# Tuning a minibinder against a Rieske domain, mutation by mutation

A phenylalanine sits on a strand of the target, offering an aromatic ring among acidic side chains and short loops. The target is a Rieske domain-containing protein from Bacteria candidate phyla, and facing it is a helical minibinder of 84 residues. All structures and binding effects described here are computed, and none has been measured.

Target sequence: MARVKVLELAALPPGQAALVSVEGQDVALFHRGNEIFAIGNTCPHQGGNLADGFIEGTIVTCPLHGWEFDLPSGACMTIPGESVPRYAVTVEDGAVFLEEAP

Starting binder: MFEDVRPYLGERFRGDLRRMRRHFIRMARMFARRVKRELGISDEEQRRLLERLLEPFRNARSLDDYTRANLRMFEIFAEFRRSR

This is the structural model for those sequences.
Amino acid sequence: MARVKVLELAALPPGQAALVSVEGQDVALFHRGNEIFAIGNTCPHQGGNLADGFIEGTIVTCPLHGWEFDLPSGACMTIPGESVPRYAVTVEDGAVFLEEAP
Amino acid sequence: MFEDVRPYLGERFRGDLRRMRRHFIRMARMFARRVKRELGISDEEQRRLLERLLEPFRNARSLDDYTRANLRMFEIFAEFRRSR
């Protein structure tokens, strides 16, 4: 997809997560330190919302059954071989943009 | 679930049960704070929820015990959301 503005940076303070929709896909954003990570929001197990998950470092835990995902890659750590999509994030002029990861 | 989660928890925490316990207490506290913020429950309701989330960990001694307690914590989380 082309680069898409999804929210203002001020709407995603450090330590917070947000849910956005891009071209019909739900994407969870996580502001961790000086980085924003973006991964598909829907846990492949039973559809838990990762934006509602619990975060430690760069790991998010799905709130339904505790599957853990690596934010930089979208890989499921609990079940090898499972993953969610990863998105590239850029921040310009106070706005957060997404595009498909390479 | 138990058969997938147990080996993952063992590896992630390298068998360090104290580190594992601290992690789950932190997670329970984060959940209780989120529920209070999002649903507007009272301080007393938040305290009772936290006690309920942590009860399965009270007498946990082994990786098996912590695995079961972790799964129970997520069951409580799901029950609370359904009651909304």

That phenylalanine is target F54, and the binder's helix 2 lies across it. Helix 1 reaches target E56, E68 and the loop from M77 to I79, while helix 4 meets target P63 through G66. Each trial mutates the running best and is compared with it.

## Trial 1: D4I

What happens when an aspartate in helix 1 becomes isoleucine?

Result: D4I ranks far higher than the start. Both side chains rest against target I79, but isoleucine offers this hydrophobic neighbor a matching surface, and probably avoids the cost of partly burying a charge. Contacts shift elsewhere too, with binder R12 reaching target I59 and binder H23 meeting target F54. D4I is carried forward.

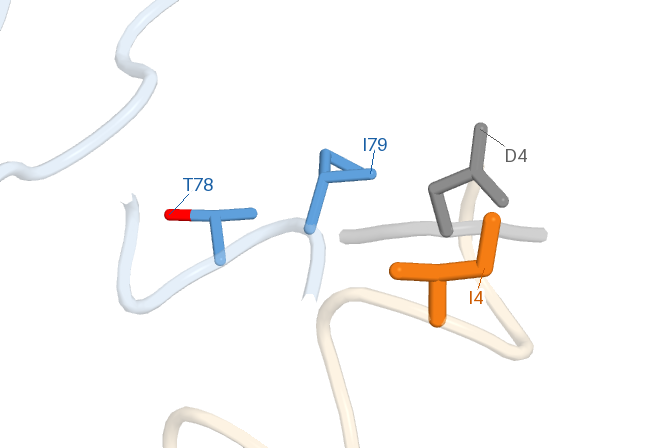
D4I beside target T78 and I79, with the old side chain in gray, the new one in orange and target residues in blue. In every panel, a dashed line is a polar contact in that particular model; the description keeps to bonds found in a majority of the models.

## Trial 2: R34W

How does tryptophan compare with arginine at position 34 of helix 2?

Result: R34W scores far below the running best. The arginine forms a salt bridge with target D52 and a hydrogen bond to its backbone. The variant cannot be placed reliably on the target, so the cause is uncertain, but a bulky, rigid ring may fit poorly beside this aspartate.

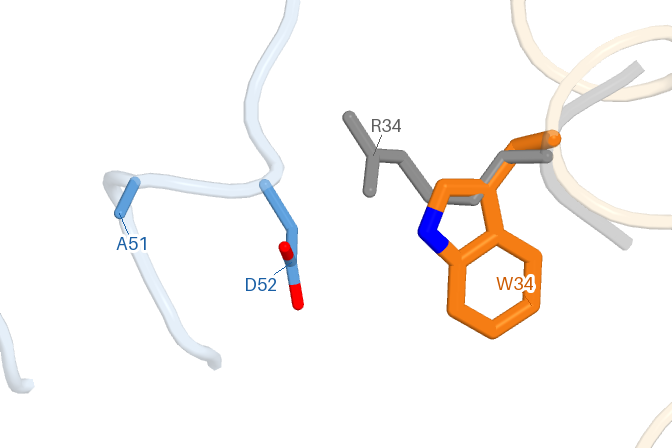
R34W with target A51 and D52.

## Trial 3: R12H

What does histidine do in place of R12 in helix 1?

Result: R12H is a far poorer predicted binder. Binder R12 pairs with both E56 and E68 on the target and lies against I59. Histidine is shorter and mostly neutral, so it probably cannot bridge those glutamates, and no trustworthy binding arrangement emerges.

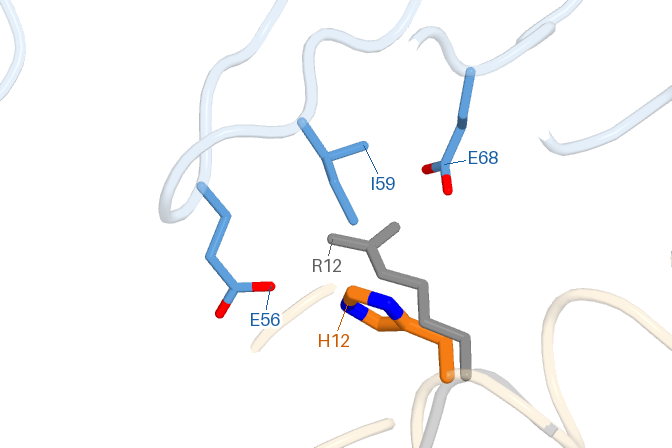
R12H laid onto the earlier design's pose, with target E56, I59 and E68.

## Trial 4: R12N

How does asparagine fare at the same position?

Result: With R12N, predicted affinity is far lower than for the running best. Again the binder's placement is uncertain. Asparagine can form hydrogen bonds but lacks arginine's reach and charge, which suggests that polarity alone does not satisfy target E56 and E68.

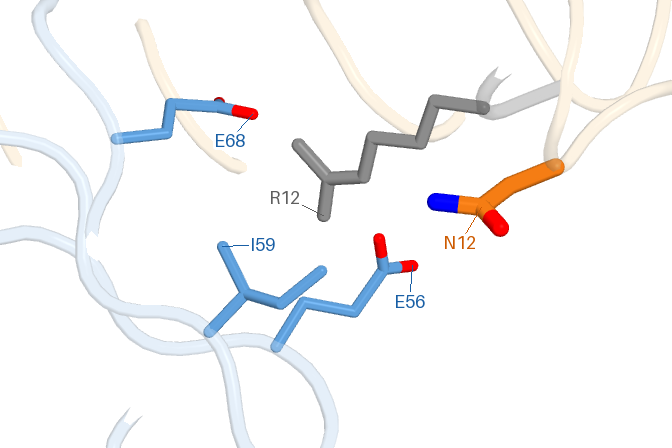
R12N superimposed on the earlier design's pose, near target E56, I59 and E68.

## Trial 5: F31L

What if a phenylalanine in helix 2 becomes leucine?

Result: F31L ranks far lower. The binder's ring covers target G53, F54 and P63, whereas the leucine variant has no dependable modelled position. Leucine is still hydrophobic, so this version of the binder may rely on the ring's broad, flat shape.

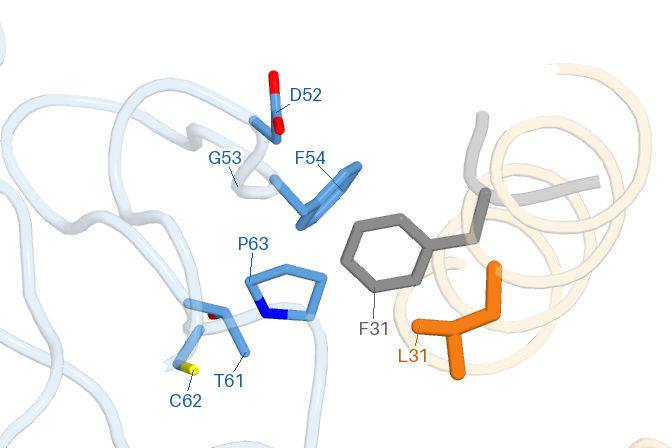
F31L among target D52 to F54 and T61 to P63.

## Trial 6: M27A and R34V

What follows when two side chains in helix 2 are shortened?

Result: Together, M27A and R34V score far below the running best. Binder M27 spans target F54 and T61, while alanine reaches only F54. Valine still touches target D52 but gives up the arginine's salt bridge and hydrogen bond. Either loss could matter, and this trial cannot separate them.

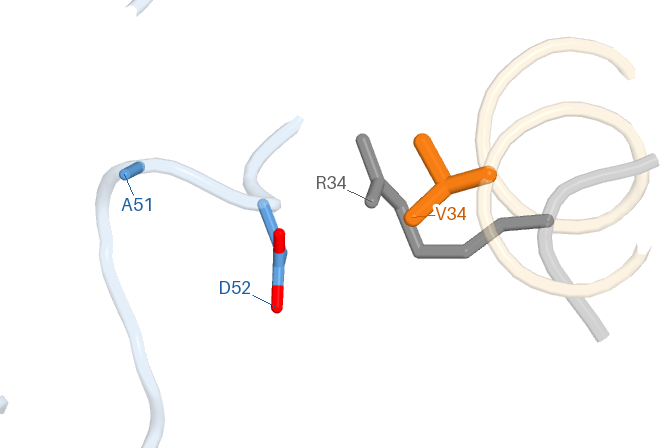
R34V, one mutation of the pair, with target A51 and D52.

## Trial 7: E38H

Does swapping a glutamate in helix 2 for histidine change the prediction?

Result: E38H ranks about level with the running best and is not kept. Binder E38 sits near target D52, another negative charge, and histidine only grazes that residue. Removing the repulsion brings no clear benefit, perhaps because water already screens it.

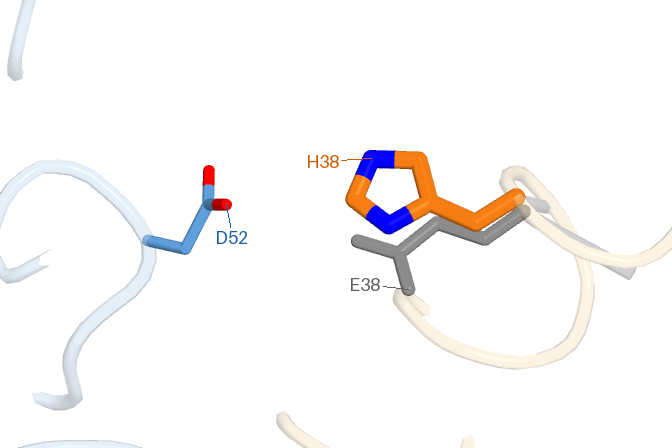
E38H next to target D52.

## Trial 8: R34V and F77L

What comes of pairing valine at 34 with a leucine in helix 4?

Result: R34V with F77L gives a better predicted binder, and both are carried forward. Valine trades the arginine's polar bonds to target D52 for a glancing touch. Binder F77 has no consistent partner in the design being mutated, and leucine just brushes target P63. Elsewhere, binder M30 gains contact with target G53 and binder F31 with target T61, while binder R19 replaces R26 in pairing with target E56.

Helix 2 may be settling differently, but the mutated residues' own contacts do not explain the gain, and neither mutation can take sole credit. Since valine is tolerated here, suspicion for trial 6 leans toward M27A.

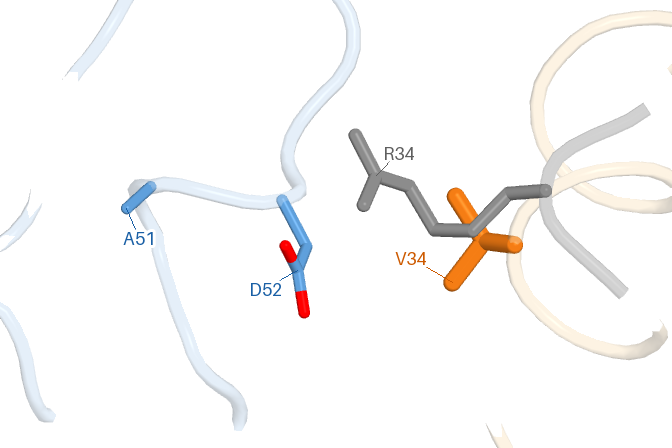
R34V, made alongside F77L, with target A51 and D52.

## Trial 9: V34N

What if the valine at 34 becomes a small polar residue?

Result: V34N leaves predicted affinity essentially unchanged, and valine stays. Asparagine turns a faint contact with target D52 into a hydrogen bond to its backbone, while packing elsewhere shows both gains and losses. That bond appears to add little overall.

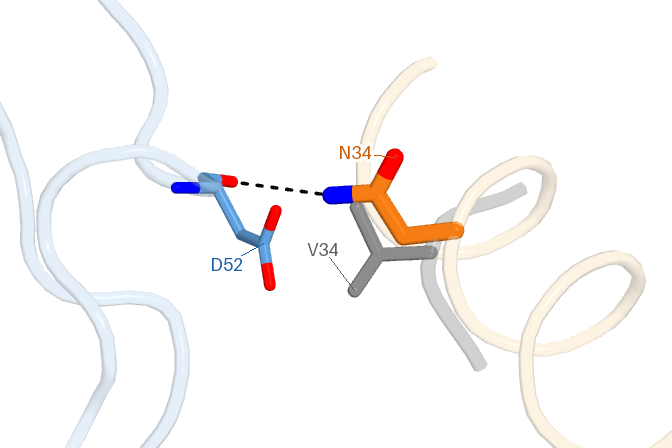
V34N facing target D52.

## Trial 10: R12N and F31V

How does the binder respond to smaller residues in both helix 1 and helix 2?

Result: The variant with R12N and F31V is expected to be a far weaker binder. It removes the arginine that pairs with target E56 and E68 and the ring that covers target G53, F54, T61 and P63, and no convincing complex is predicted. R12N was very costly alone, so F31V's share is unknown.

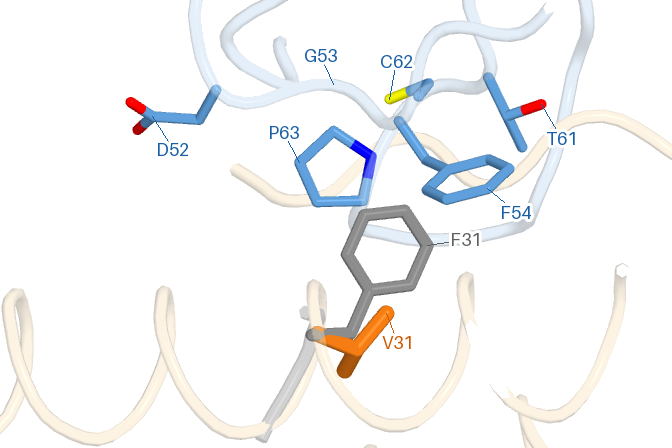
F31V laid onto the earlier design's pose, with target D52 to F54 and T61 to P63.

## Trial 11: Y8R

What does arginine do in place of the tyrosine in helix 1?

Result: Y8R scores far below the running best. The tyrosine donates a hydrogen bond to target E68 and lays its ring against target E68 and M77. Arginine holds no lasting contact, despite the acid nearby. The likely lesson is that a complementary charge on a flexible chain cannot replace a well-seated ring.

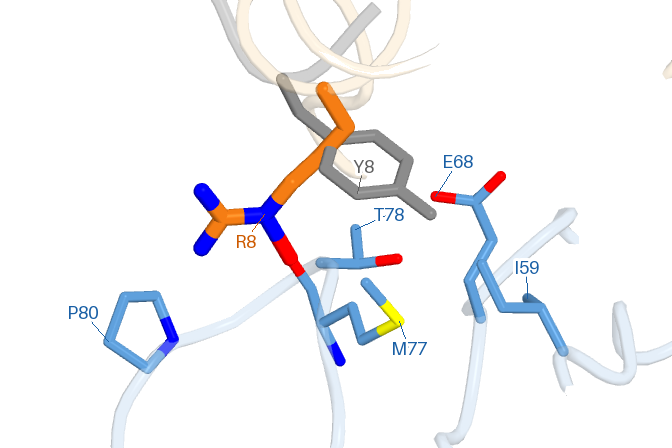
Y8R with target I59, E68, M77, T78 and P80.

## Trial 12: M30H

What happens when M30 in helix 2 becomes histidine?

Result: M30H ranks higher and joins the running best. Methionine lies against target G53 and F54. Histidine preserves that packing and adds hydrogen bonds to the backbone of target D52 and G53, a plausible source of the gain. Binder R26 also takes back the salt bridge to target E56 from binder R19.

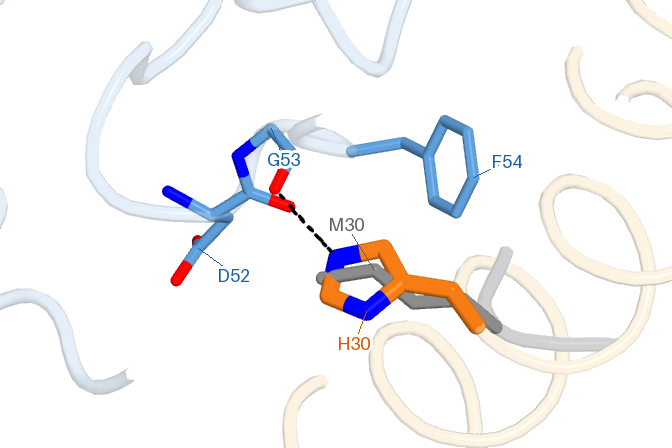
M30H beside target D52, G53 and F54.

## Trial 13: F31N

How does asparagine compare with phenylalanine at position 31?

Result: F31N scores about the same as the running best and is not adopted. The ring touches target G53, F54 and T61 through P63, whereas asparagine scarcely reaches P63. The contacts do not explain why this is tolerated when F31L was so costly. The binder has since acquired M30H, R34V and F77L, which may make it less dependent on the ring.

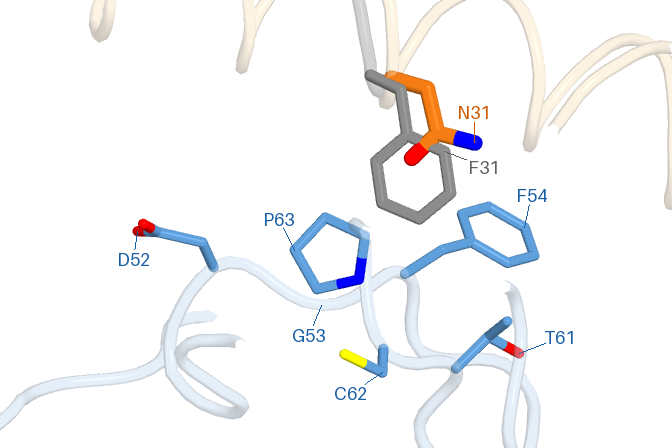
F31N among target D52 to F54 and T61 to P63.

## Trial 14: H23F

What if the polar ring at position 23 in helix 2 becomes a nonpolar one?

Result: Predicted affinity holds roughly steady with H23F, so histidine remains. Both rings lean on target F54 and E56, but only histidine hydrogen-bonds to E56. A salt bridge from binder R19 to that glutamate appears and may compensate.

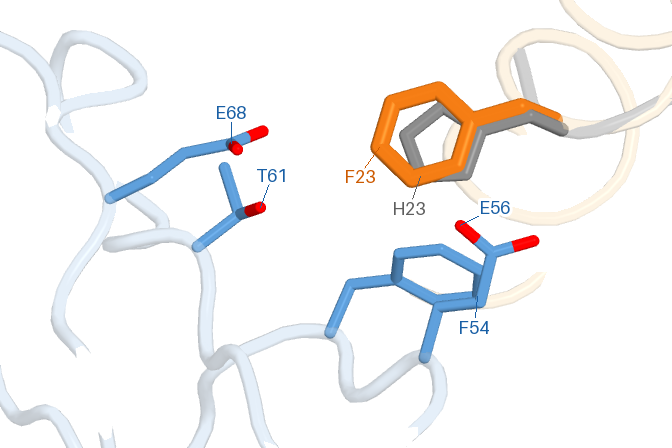
H23F with target F54, E56, T61 and E68.

## Trial 15: H23F and R29E

What does the same swap do alongside a charge reversal in helix 2?

Result: H23F with R29E ranks about even with the running best, and neither is kept. Phenylalanine again retains the packing without the hydrogen bond, and target E56 exchanges binder R26 for R19. Neither arginine nor glutamate at 29 engages the target consistently, which probably explains why the reversal matters so little.

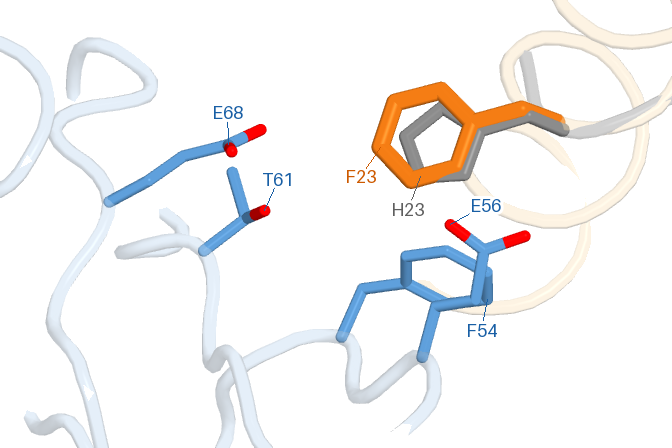
H23F, made alongside R29E, with target F54, E56, T61 and E68.

## Trial 16: R26L and R37L

What happens when two arginines in helix 2 become leucines?

Result: R26L with R37L is a comparable predicted binder, and the running best stands. Leucine at 26 keeps contact with target F54 but loses the salt bridge to E56. At 37, the bridge to target D52 disappears with no regular contact in its place. These charge pairs seem dispensable, perhaps partly because binder R19 steps in at target E56.

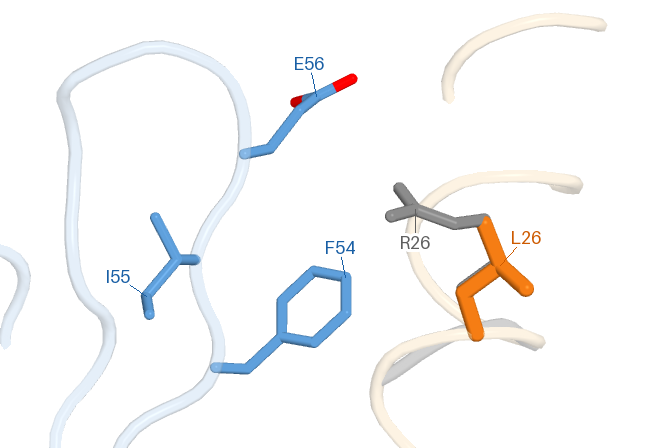
R26L, one mutation of the pair, with target F54, I55 and E56.

## The overall best: D4I, M30H, R34V and F77L

The design from trial 12 is the overall best. It ranks far higher than the start, and its interface is predicted with confidence.

Its sequence: MFEIVRPYLGERFRGDLRRMRRHFIRMARHFARVVKRELGISDEEQRRLLERLLEPFRNARSLDDYTRANLRMFEILAEFRRSR

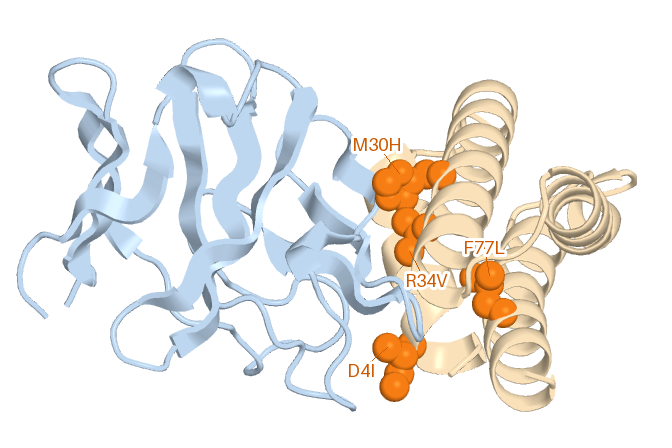
The whole final complex, with the target in pale blue, the binder in pale orange and side chains that differ from the start as orange spheres.

## What this target wants from a binder

On helix 1, the predictions favor a hydrophobic residue at 4 against target I79, tyrosine at 8 against target E68 and M77, and arginine at 12 between target E56 and E68. They argue against arginine at 8 and against shorter, largely neutral residues at 12.

On helix 2, they favor packing around target F54, with histidine at 30 also bonding to the neighboring backbone. Methionine at 27 is worth keeping, although it was never changed alone. Phenylalanine is the safest choice at 31, where leucine is costly in one background and asparagine is tolerated in another. Position 34 accepts valine or asparagine in designs carrying F77L, while tryptophan is best avoided.

On helix 4, binder F74 and R81 cover the target stretch from P63 to G66, though neither was varied. The changes tried at binder positions 23, 26, 29, 37 and 38 make little difference. An acidic site thus does not reward every positive charge: the predictions favor a precisely placed arginine, supported by hydrophobic packing and rings that can also form hydrogen bonds.